# Fitting a nanobody to a methyltransferase strand surface

A surface built from strands and loops poses a mixed chemical problem: a binder has to cover exposed nonpolar side chains while accommodating the polar and charged groups around them. Here that surface belongs to a methyltransferase family protein from Flavobacteriaceae, and the binder is a nanobody. All structures and binding outcomes described are computed predictions, and none has been measured.

Target sequence: MTDFSKRSRQAEAMDDPGLGVQELDRVFKDLNRTNVLLAGQRITLSAVSKLLKPGYEVKYHIADMGCGDGDMLRRLAKHCRKRGIGVTLTGIDNSDAALEIARRKSKTYPEITFFKGDLLQLETFSCDILLCTLTLHHFPDDKISRILDNFSRSARQAIIIQELQRNRVAYYLFKLFSLIFIKTKIAKEDGLISIRSGFREKELEHFADQLSEWQHTIRWQWLFRYLWVIQAKAPRIYD

Starting nanobody: DVQLQASGGGSVQAGGSLRLSCVASQNGVLFDFSGWYRQVPGSQRERVALILSRLTDYAGSVEGRFTISRDNAKNSIYLQMNNLKPEDSAVYYCRAWYRGDYWGQGTQVTVSS

Predicted starting complex, target first:
């Protein structure tokens, strides 16, 4: 019987550096289709949109940590274009194959740039809003604390995290969903691993307590996800 | 307002080297997120090399030959270009993301065969 009392540490197959670009692209197509069907990227987009003001006088720098093939960044770019919002978008991912796909798919988006980076070794940088979607569950708790500390010193305005709830019902519903809507074996298996590596609300609250100088909102979202919005309590001062 | 001045361009034979410099006019500018682009007439600007904090990113056509570096004390970034090829001929532009998105006016690099 699968144990949901603790976060799983099982590695996902899509993180294998031996995975070819074409195969990984098929996995991303499954993941992106899943996010469309489950409205996952719309949740993050809505949260970001509430922080943005129209106009090109101020350009926001938004960074996506664990950006994959860049789908979230391209959605943000389109959203900002439609609403007249000035934005510079940065994607960071540790996978050379993912970044190759991301750069290819993003050729018509000059506002998007990509960097290879390891979240465990990344030094602080400066951005207005930092996104981290379905990425933190890849790390053990002590590493997550270090990653979040880095995020808090990098983002000036907000950090927006979307993660999976570790939940038995979610696991078996995803298993059934995957039989119908997911084509690649990798995406099916990694989805189940991700749910087992996901979080409970109290675990996210414990991490939030480590960043007590920030305002935190952790909300359960439809289909067993958490949206965690971390906002500066006062406008951060530039040097 | 930030003004960027790129310099160091010139003519060189294939296999040669050049070093481009880009300096910011405003004191205290940090090139934490910055880089180099290039443009051949009739084409869009293309990424050459970018830096974010200590992360670097290079276009495949220049990787191993070009090196981007940053000197915050001098408010400058550099592009060391080695083993230059005729296809590297272009106007090179520096770009910085520092409380806004800024471009330099460019410096011409010409590589003859």
């Amino acid at each position: 019987m699968t144990d949901f009392s603790k976060r799983s540490r099982q590695a996902e197959a899509m993180d294998d550096p031996g995975l070819g670009v074409q195969e990984l692209d098929r996995v991303f197509k499954d993941l992106n289709r899943t996010n469309v069907l489950l409205a996952g990227q719309r949740i993050t987009l809505s949260a970001v949109s509430k922080l943005l003001k129209p106009g090109y006088e101020v350009k926001y720098h938004i960074a996506d940590m664990g950006c994959g093939d860049g789908d979230m960044l391209r959605r943000l770019a389109k959203h900002c274009r439609k609403r007249g919002i000035g934005v510079t978008l940065t994607g960071i991912d540790n996978s050379d194959a993912a970044l190759e796909i991301a750069r290819r798919k993003s050729k018509t988006y000059p506002e998007i740039t990509f960097f290879k980076g390891d979240l465990l070794q990344l030094e602080t940088f400066s951005c207005d809003i930092l996104l981290c979607t379905l990425t933190l569950h890849h790390f053990p708790d002590d590493k997550i604390s270090r990653i979040l500390d880095n995020f808090s010193r990098s983002a000036r305005q907000a950090i927006i995290i979307q993660e999976l709830q570790r939940n038995r019902v979610a696991y078996y519903l995803f298993k059934l969903f995957s039989l119908i809507f997911i084509k690649t074996k990798i995406a099916k298996e990694d989805g189940l691993i991700s749910i087992r590596s996901g979080f409970r609300e109290k675990e996210l609250e414990h991490f939030a307590d480590q960043l007590s100088e920030w305002q935190h909102t952790i909300r359960w979202q439809w289909l067993f996800r958490y949206l965690w919005v971390i906002q500066a309590k006062a406008p951060r001062i530039y040097d | 307002d930030v003004q960027l001045q790129a310099s160091g361009g010139g003519s060189v034979q294939a296999g040669g080297s050049l070093r481009l410099s880009c300096v910011a006019s405003q004191n205290g500018v940090l090139f934490d997120f910055s880089g180099w682009y290039r443009q051949v007439p009739g084409s869009q600007r293309e990424r050459v090399a970018l830096i974010l904090s200590r992360l670097t990113d290079y276009a495949g056509s220049v990787e191993g030959r070009f090196t981007i570096s940053r000197d915050n004390a001098k408010n400058s970034i550099y592009l060391q270009m080695n083993n230059l090829k005729p296809e590297d001929s272009a106007v090179y532009y520096c770009r910085a993301w520092y409380r806004g998105d800024y471009w330099g006016q460019g410096t011409q690099v010409t590589v003859s065969s």

Numbering runs sequentially along each chain, without an antibody scheme. Each design edits the working design, the best so far, and is ranked against it.

## CDR2 and the aromatic patch

Initially, the binder's CDR2 loop gathers Leu50, Leu52 and Leu55 around target Phe115, joined by Phe33 of CDR1. CDR3 reaches target Lys59, Thr88 and Asp239.

The first design has isoleucine in place of Leu52 and threonine in place of CDR3's Arg99, and it ranks lower. Ile52 still meets target Phe115 and Phe125, but Thr99 loses the hydrogen bond to the backbone of target Asp239 and only grazes Lys59. The nanobody shifts, and its Phe33 leaves target Thr88 and Phe115 for Phe125. Either edit could be responsible.

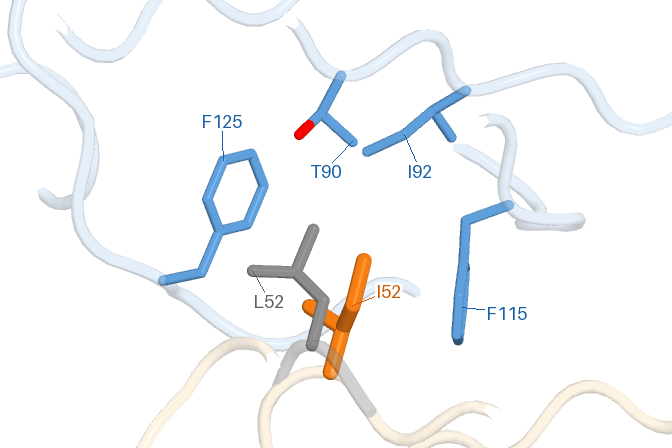
Isoleucine (new side chain, orange) in place of Leu52 (old, gray), with target Thr90, Ile92, Phe115 and Phe125 (blue). These views use one predicted model apiece and draw its polar contacts as dashes; the text follows the consensus of the predictions, so the two can differ.

With proline in place of Ser53 and glutamine in place of Asp57, the design ranks far lower. It cannot be placed reliably on the target. Ser53 had hydrogen-bonded to the backbone of target Thr124, and Asp57 had formed a salt bridge with target Arg103. Proline lacks a hydrogen-bond donor and glutamine lacks charge, so both links are plausibly weakened.

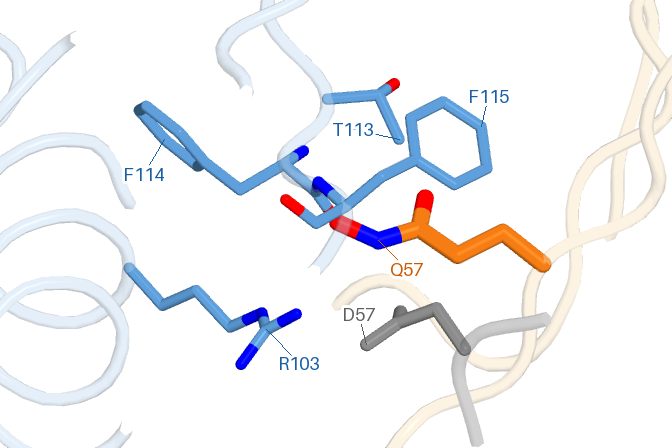
Glutamine in place of Asp57, near target Arg103, Thr113 and Phe115.

Serine in place of Leu52, alone, ranks far lower and leaves the binding geometry uncertain. A small polar side chain probably cannot fill the nonpolar space that leucine occupies against target Phe115 and Phe125. The starting nanobody remains the working design.

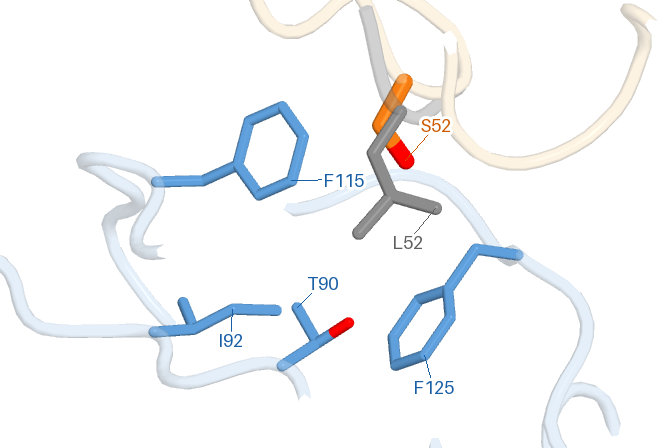
Serine in place of Leu52, near target Phe115 and Phe125.

## CDR1 and the neighboring loops

Glutamate in place of Asp32 in CDR1, with arginine in place of Gly100 in CDR3, ranks higher, and both edits carry forward. Asp32 only brushed target Phe125 and Ser126. The longer Glu32 lies against target His61 and Ser126, hydrogen-bonds to that histidine and forms a salt bridge with target Arg156. Arg100 makes slight contact with target Glu57, where glycine had no steady partner. The contacts suggest that glutamate's reach helps, but the edits are not separated here.

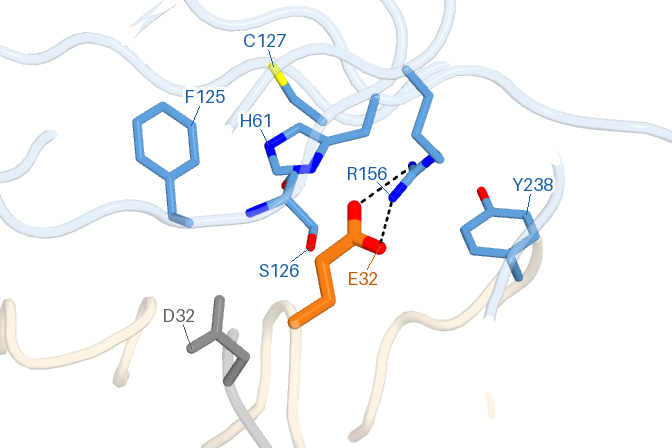
Glutamate in place of Asp32, near target His61, Phe125, Ser126 and Arg156.

Valine in place of Phe33 leaves the ranking about level and is not kept. The ring touched target Thr113 and Phe115, and valine retains the latter. Elsewhere, binder Arg99 gains a backbone hydrogen bond with target Lys59. An aromatic ring seems dispensable at position 33.

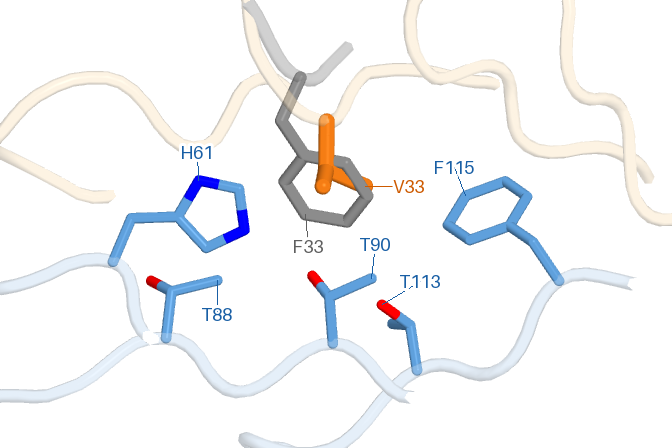
Valine in place of Phe33, near target His61, Thr113 and Phe115.

Proline in place of Leu50 in CDR2 ranks about the same, so leucine stays. Both side chains rest on target Thr113 and Phe115, which may explain the tolerance.

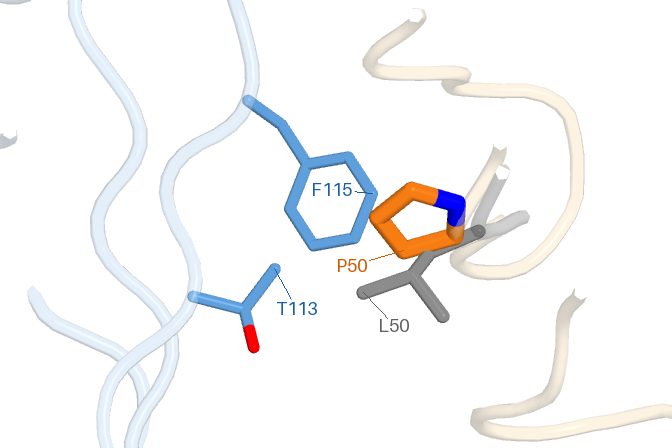
Proline in place of Leu50, beside target Thr113 and Phe115.

With leucine in place of Tyr98 in CDR3, the design ranks lower and is set aside. Tyrosine lay against target Tyr238, whereas leucine only skims target His61 and Thr88. The nanobody moves, and its Glu32 loses contact with target His61 and Ser126. The cost may come from this wider rearrangement.

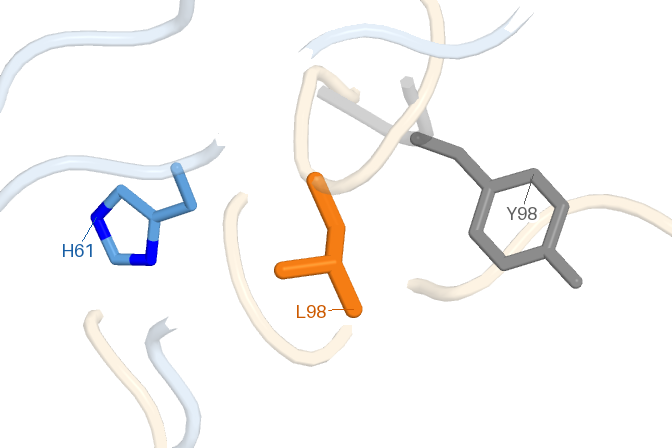
Leucine in place of Tyr98 near target His61, with the old binder laid onto the new pose.

Threonine in place of Leu55, together with isoleucine in place of Arg100, ranks far lower, and neither is kept. No dependable model of the complex emerges. Leu55 had nestled among target Ile92, Phe115 and Leu122, while Arg100 hardly reached target Glu57. The shorter, more polar threonine is therefore the likelier cause, though the pairing leaves this open.

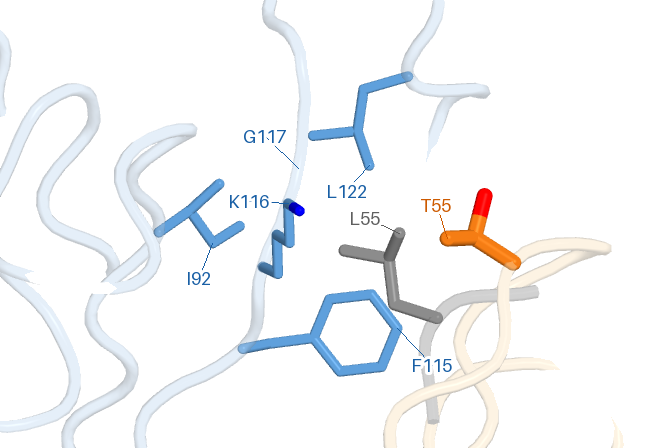
Threonine in place of Leu55, near target Ile92, Phe115 and Leu122.

## Around target Lys59 and Leu122

Phenylalanine in place of Trp97 in CDR3 ranks higher and enters the working design. The smaller ring keeps tryptophan's contacts with target Lys59, His61 and Thr88 and gives up Tyr60. This single edit earns the credit, but the contacts do not explain the gain. Phenylalanine may simply fit more comfortably.

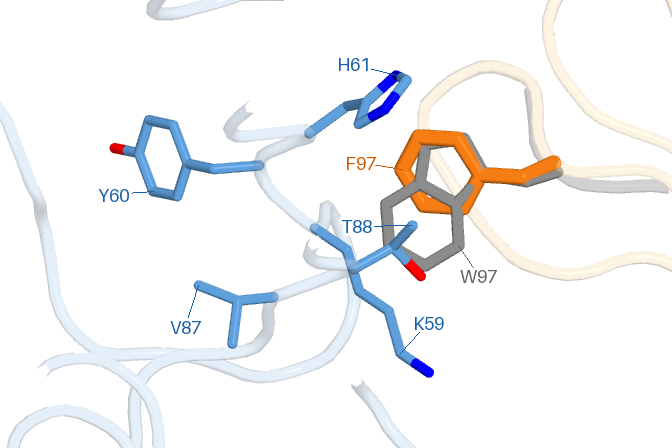
Phenylalanine in place of Trp97, with target Lys59, Tyr60, His61 and Thr88.

A design with methionine in place of Phe97 and alanine in place of Asp101 ranks far lower and is dropped. Of the ring's target partners, methionine keeps only Thr88. Alanine cannot make aspartate's salt bridge to target Lys59. Lysine offers both a hydrocarbon stem and a charged tip, and losing the packing and the charge pairing together may explain the fall.

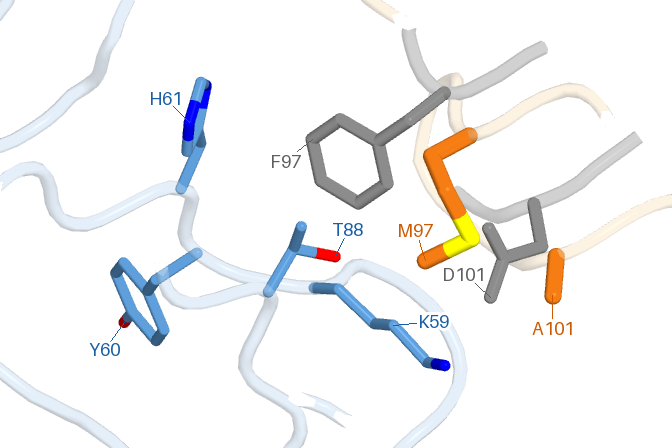
Methionine in place of Phe97 and alanine in place of Asp101, near target Lys59, His61 and Thr88.

Arginine in place of Leu55 in CDR2 ranks far lower, so leucine stays. Arginine still touches target Phe115 but loses Ile92 and Leu122. This time position 55 is tested alone, and its greasy surroundings appear poorly suited to a long, charged side chain.

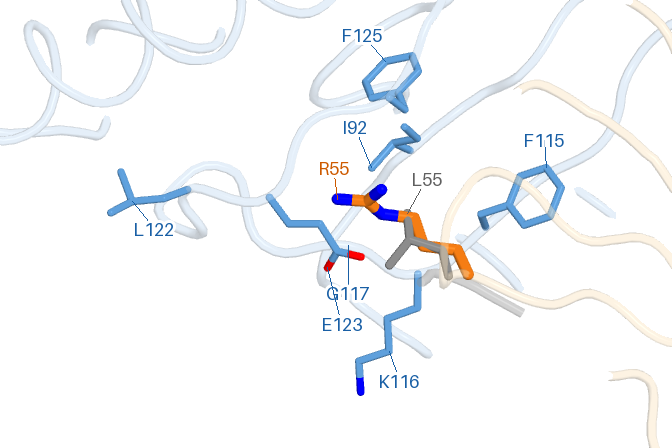
Arginine in place of Leu55, near target Ile92, Phe115 and Leu122.

With methionine in place of both Glu32 and Phe97, the design ranks far lower and is discarded. Met32 keeps target Ser126 but loses the hydrogen bond to His61 and the salt bridge to Arg156. Met97 touches target Lys59 and Thr88 but misses His61. Binder Arg95 also comes close to the like-charged target Lys59. Both designs containing Met97 lose that position's histidine contact, although neither isolates its cost.

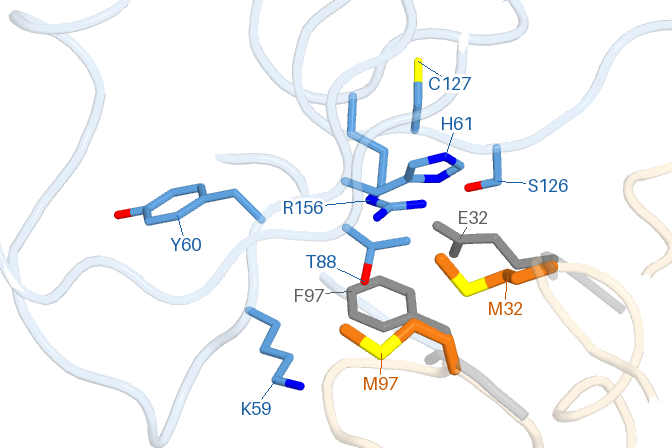
Methionine in place of Glu32 and of Phe97, near target Lys59, His61, Thr88, Ser126 and Arg156.

## The rim and the target's C-terminal tail

Asparagine in place of Leu30 in CDR1, with arginine in place of Tyr98 in CDR3, ranks higher, and both edits carry forward. Leu30 had no lasting contact, while Asn30 lightly touches target Asp239. Arg98 trades tyrosine's packing against target Tyr238 for glancing contacts with Tyr238 and Asp239. Binder Phe33 also exchanges target Thr113 for His61. Polar and positive groups may suit the acidic tail, but such faint contacts explain little.

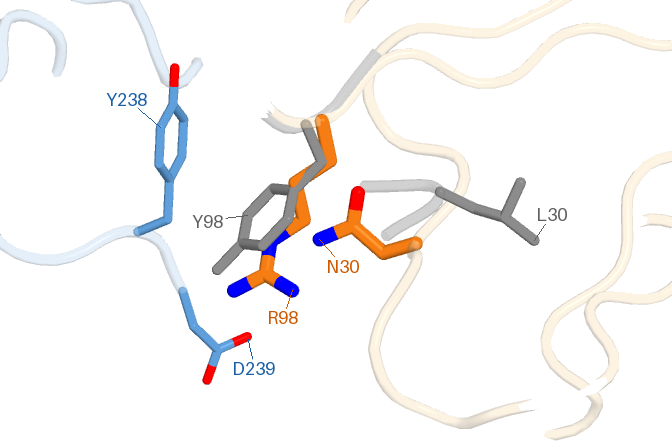
Arginine in place of Tyr98 and asparagine in place of Leu30, near target Tyr238 and Asp239.

Aspartate in place of Glu32 and tyrosine in place of Arg98 rank about even with the working design, which stands. In that design Glu32 now rests on target Phe125 and hydrogen-bonds to the backbone of Ser126, whereas aspartate scarcely reaches either. Tyr98 regains target Tyr238 and hydrogen-bonds to Asp239. A loss and a gain may cancel, or neither edit may matter much here.

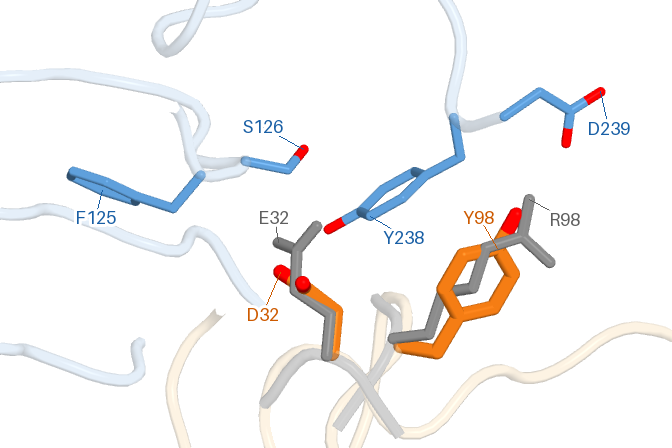
Tyrosine in place of Arg98 and aspartate in place of Glu32, near target Phe125, Ser126, Tyr238 and Asp239.

With isoleucine in place of Asn30 and lysine in place of Arg100, the ranking is essentially unchanged, and neither edit is adopted. Ile30 gives up the faint contact with target Asp239, and Lys100 grazes target Glu57 as arginine did. Both positions seem peripheral enough to accept these swaps.

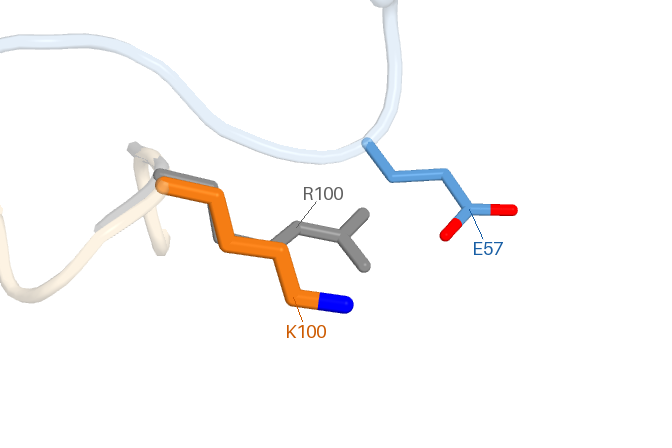
Lysine in place of Arg100, near target Glu57.

## The whole interface

The best design overall has asparagine in place of Leu30, glutamate in place of Asp32, phenylalanine in place of Trp97, and arginine in place of both Tyr98 and Gly100. It ranks far higher than the starting nanobody, and its interface is predicted with confidence.

Final nanobody: DVQLQASGGGSVQAGGSLRLSCVASQNGVNFEFSGWYRQVPGSQRERVALILSRLTDYAGSVEGRFTISRDNAKNSIYLQMNNLKPEDSAVYYCRAFRRRDYWGQGTQVTVSS

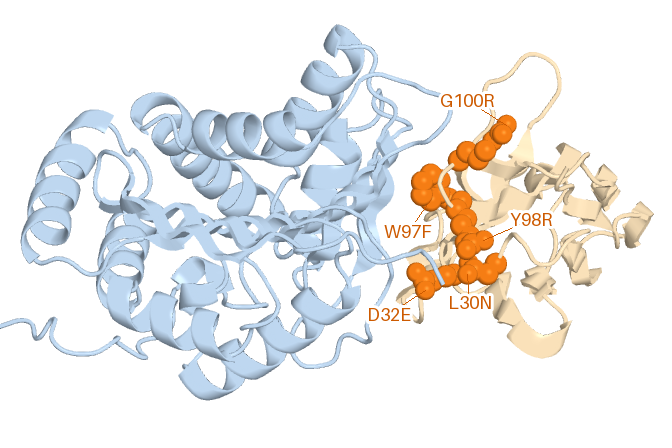
The final complex, with the target pale blue, the binder pale orange and side chains that differ from the start as orange spheres.

The predictions favor a nonpolar CDR2 core, with binder Leu52 against target Phe115 and Phe125, and binder Leu55 against target Ile92, Phe115 and Leu122. Around it, the best design retains polar links from binder Ser53, Arg54 and Asp57 to target Thr124, Glu123 and Arg103, respectively, though none is tested alone.

In CDR3, they favor phenylalanine at 97 over target Lys59, His61 and Thr88, with binder Asp101 pairing with the lysine. At binder position 32, all the top-ranking designs carry an acidic side chain. Positions 33 and 50 accept the smaller nonpolar residues tried, and the rim at 30, 98 and 100 allows some variety, although leucine at 98 ranks lower.

Predicted binding suffers greatly with serine at 52 or arginine at 55, and with paired edits that remove the acids at 32, 57 or 101 along with another contact residue. The favored binder keeps its core hydrophobic and preserves the polar partnerships around it.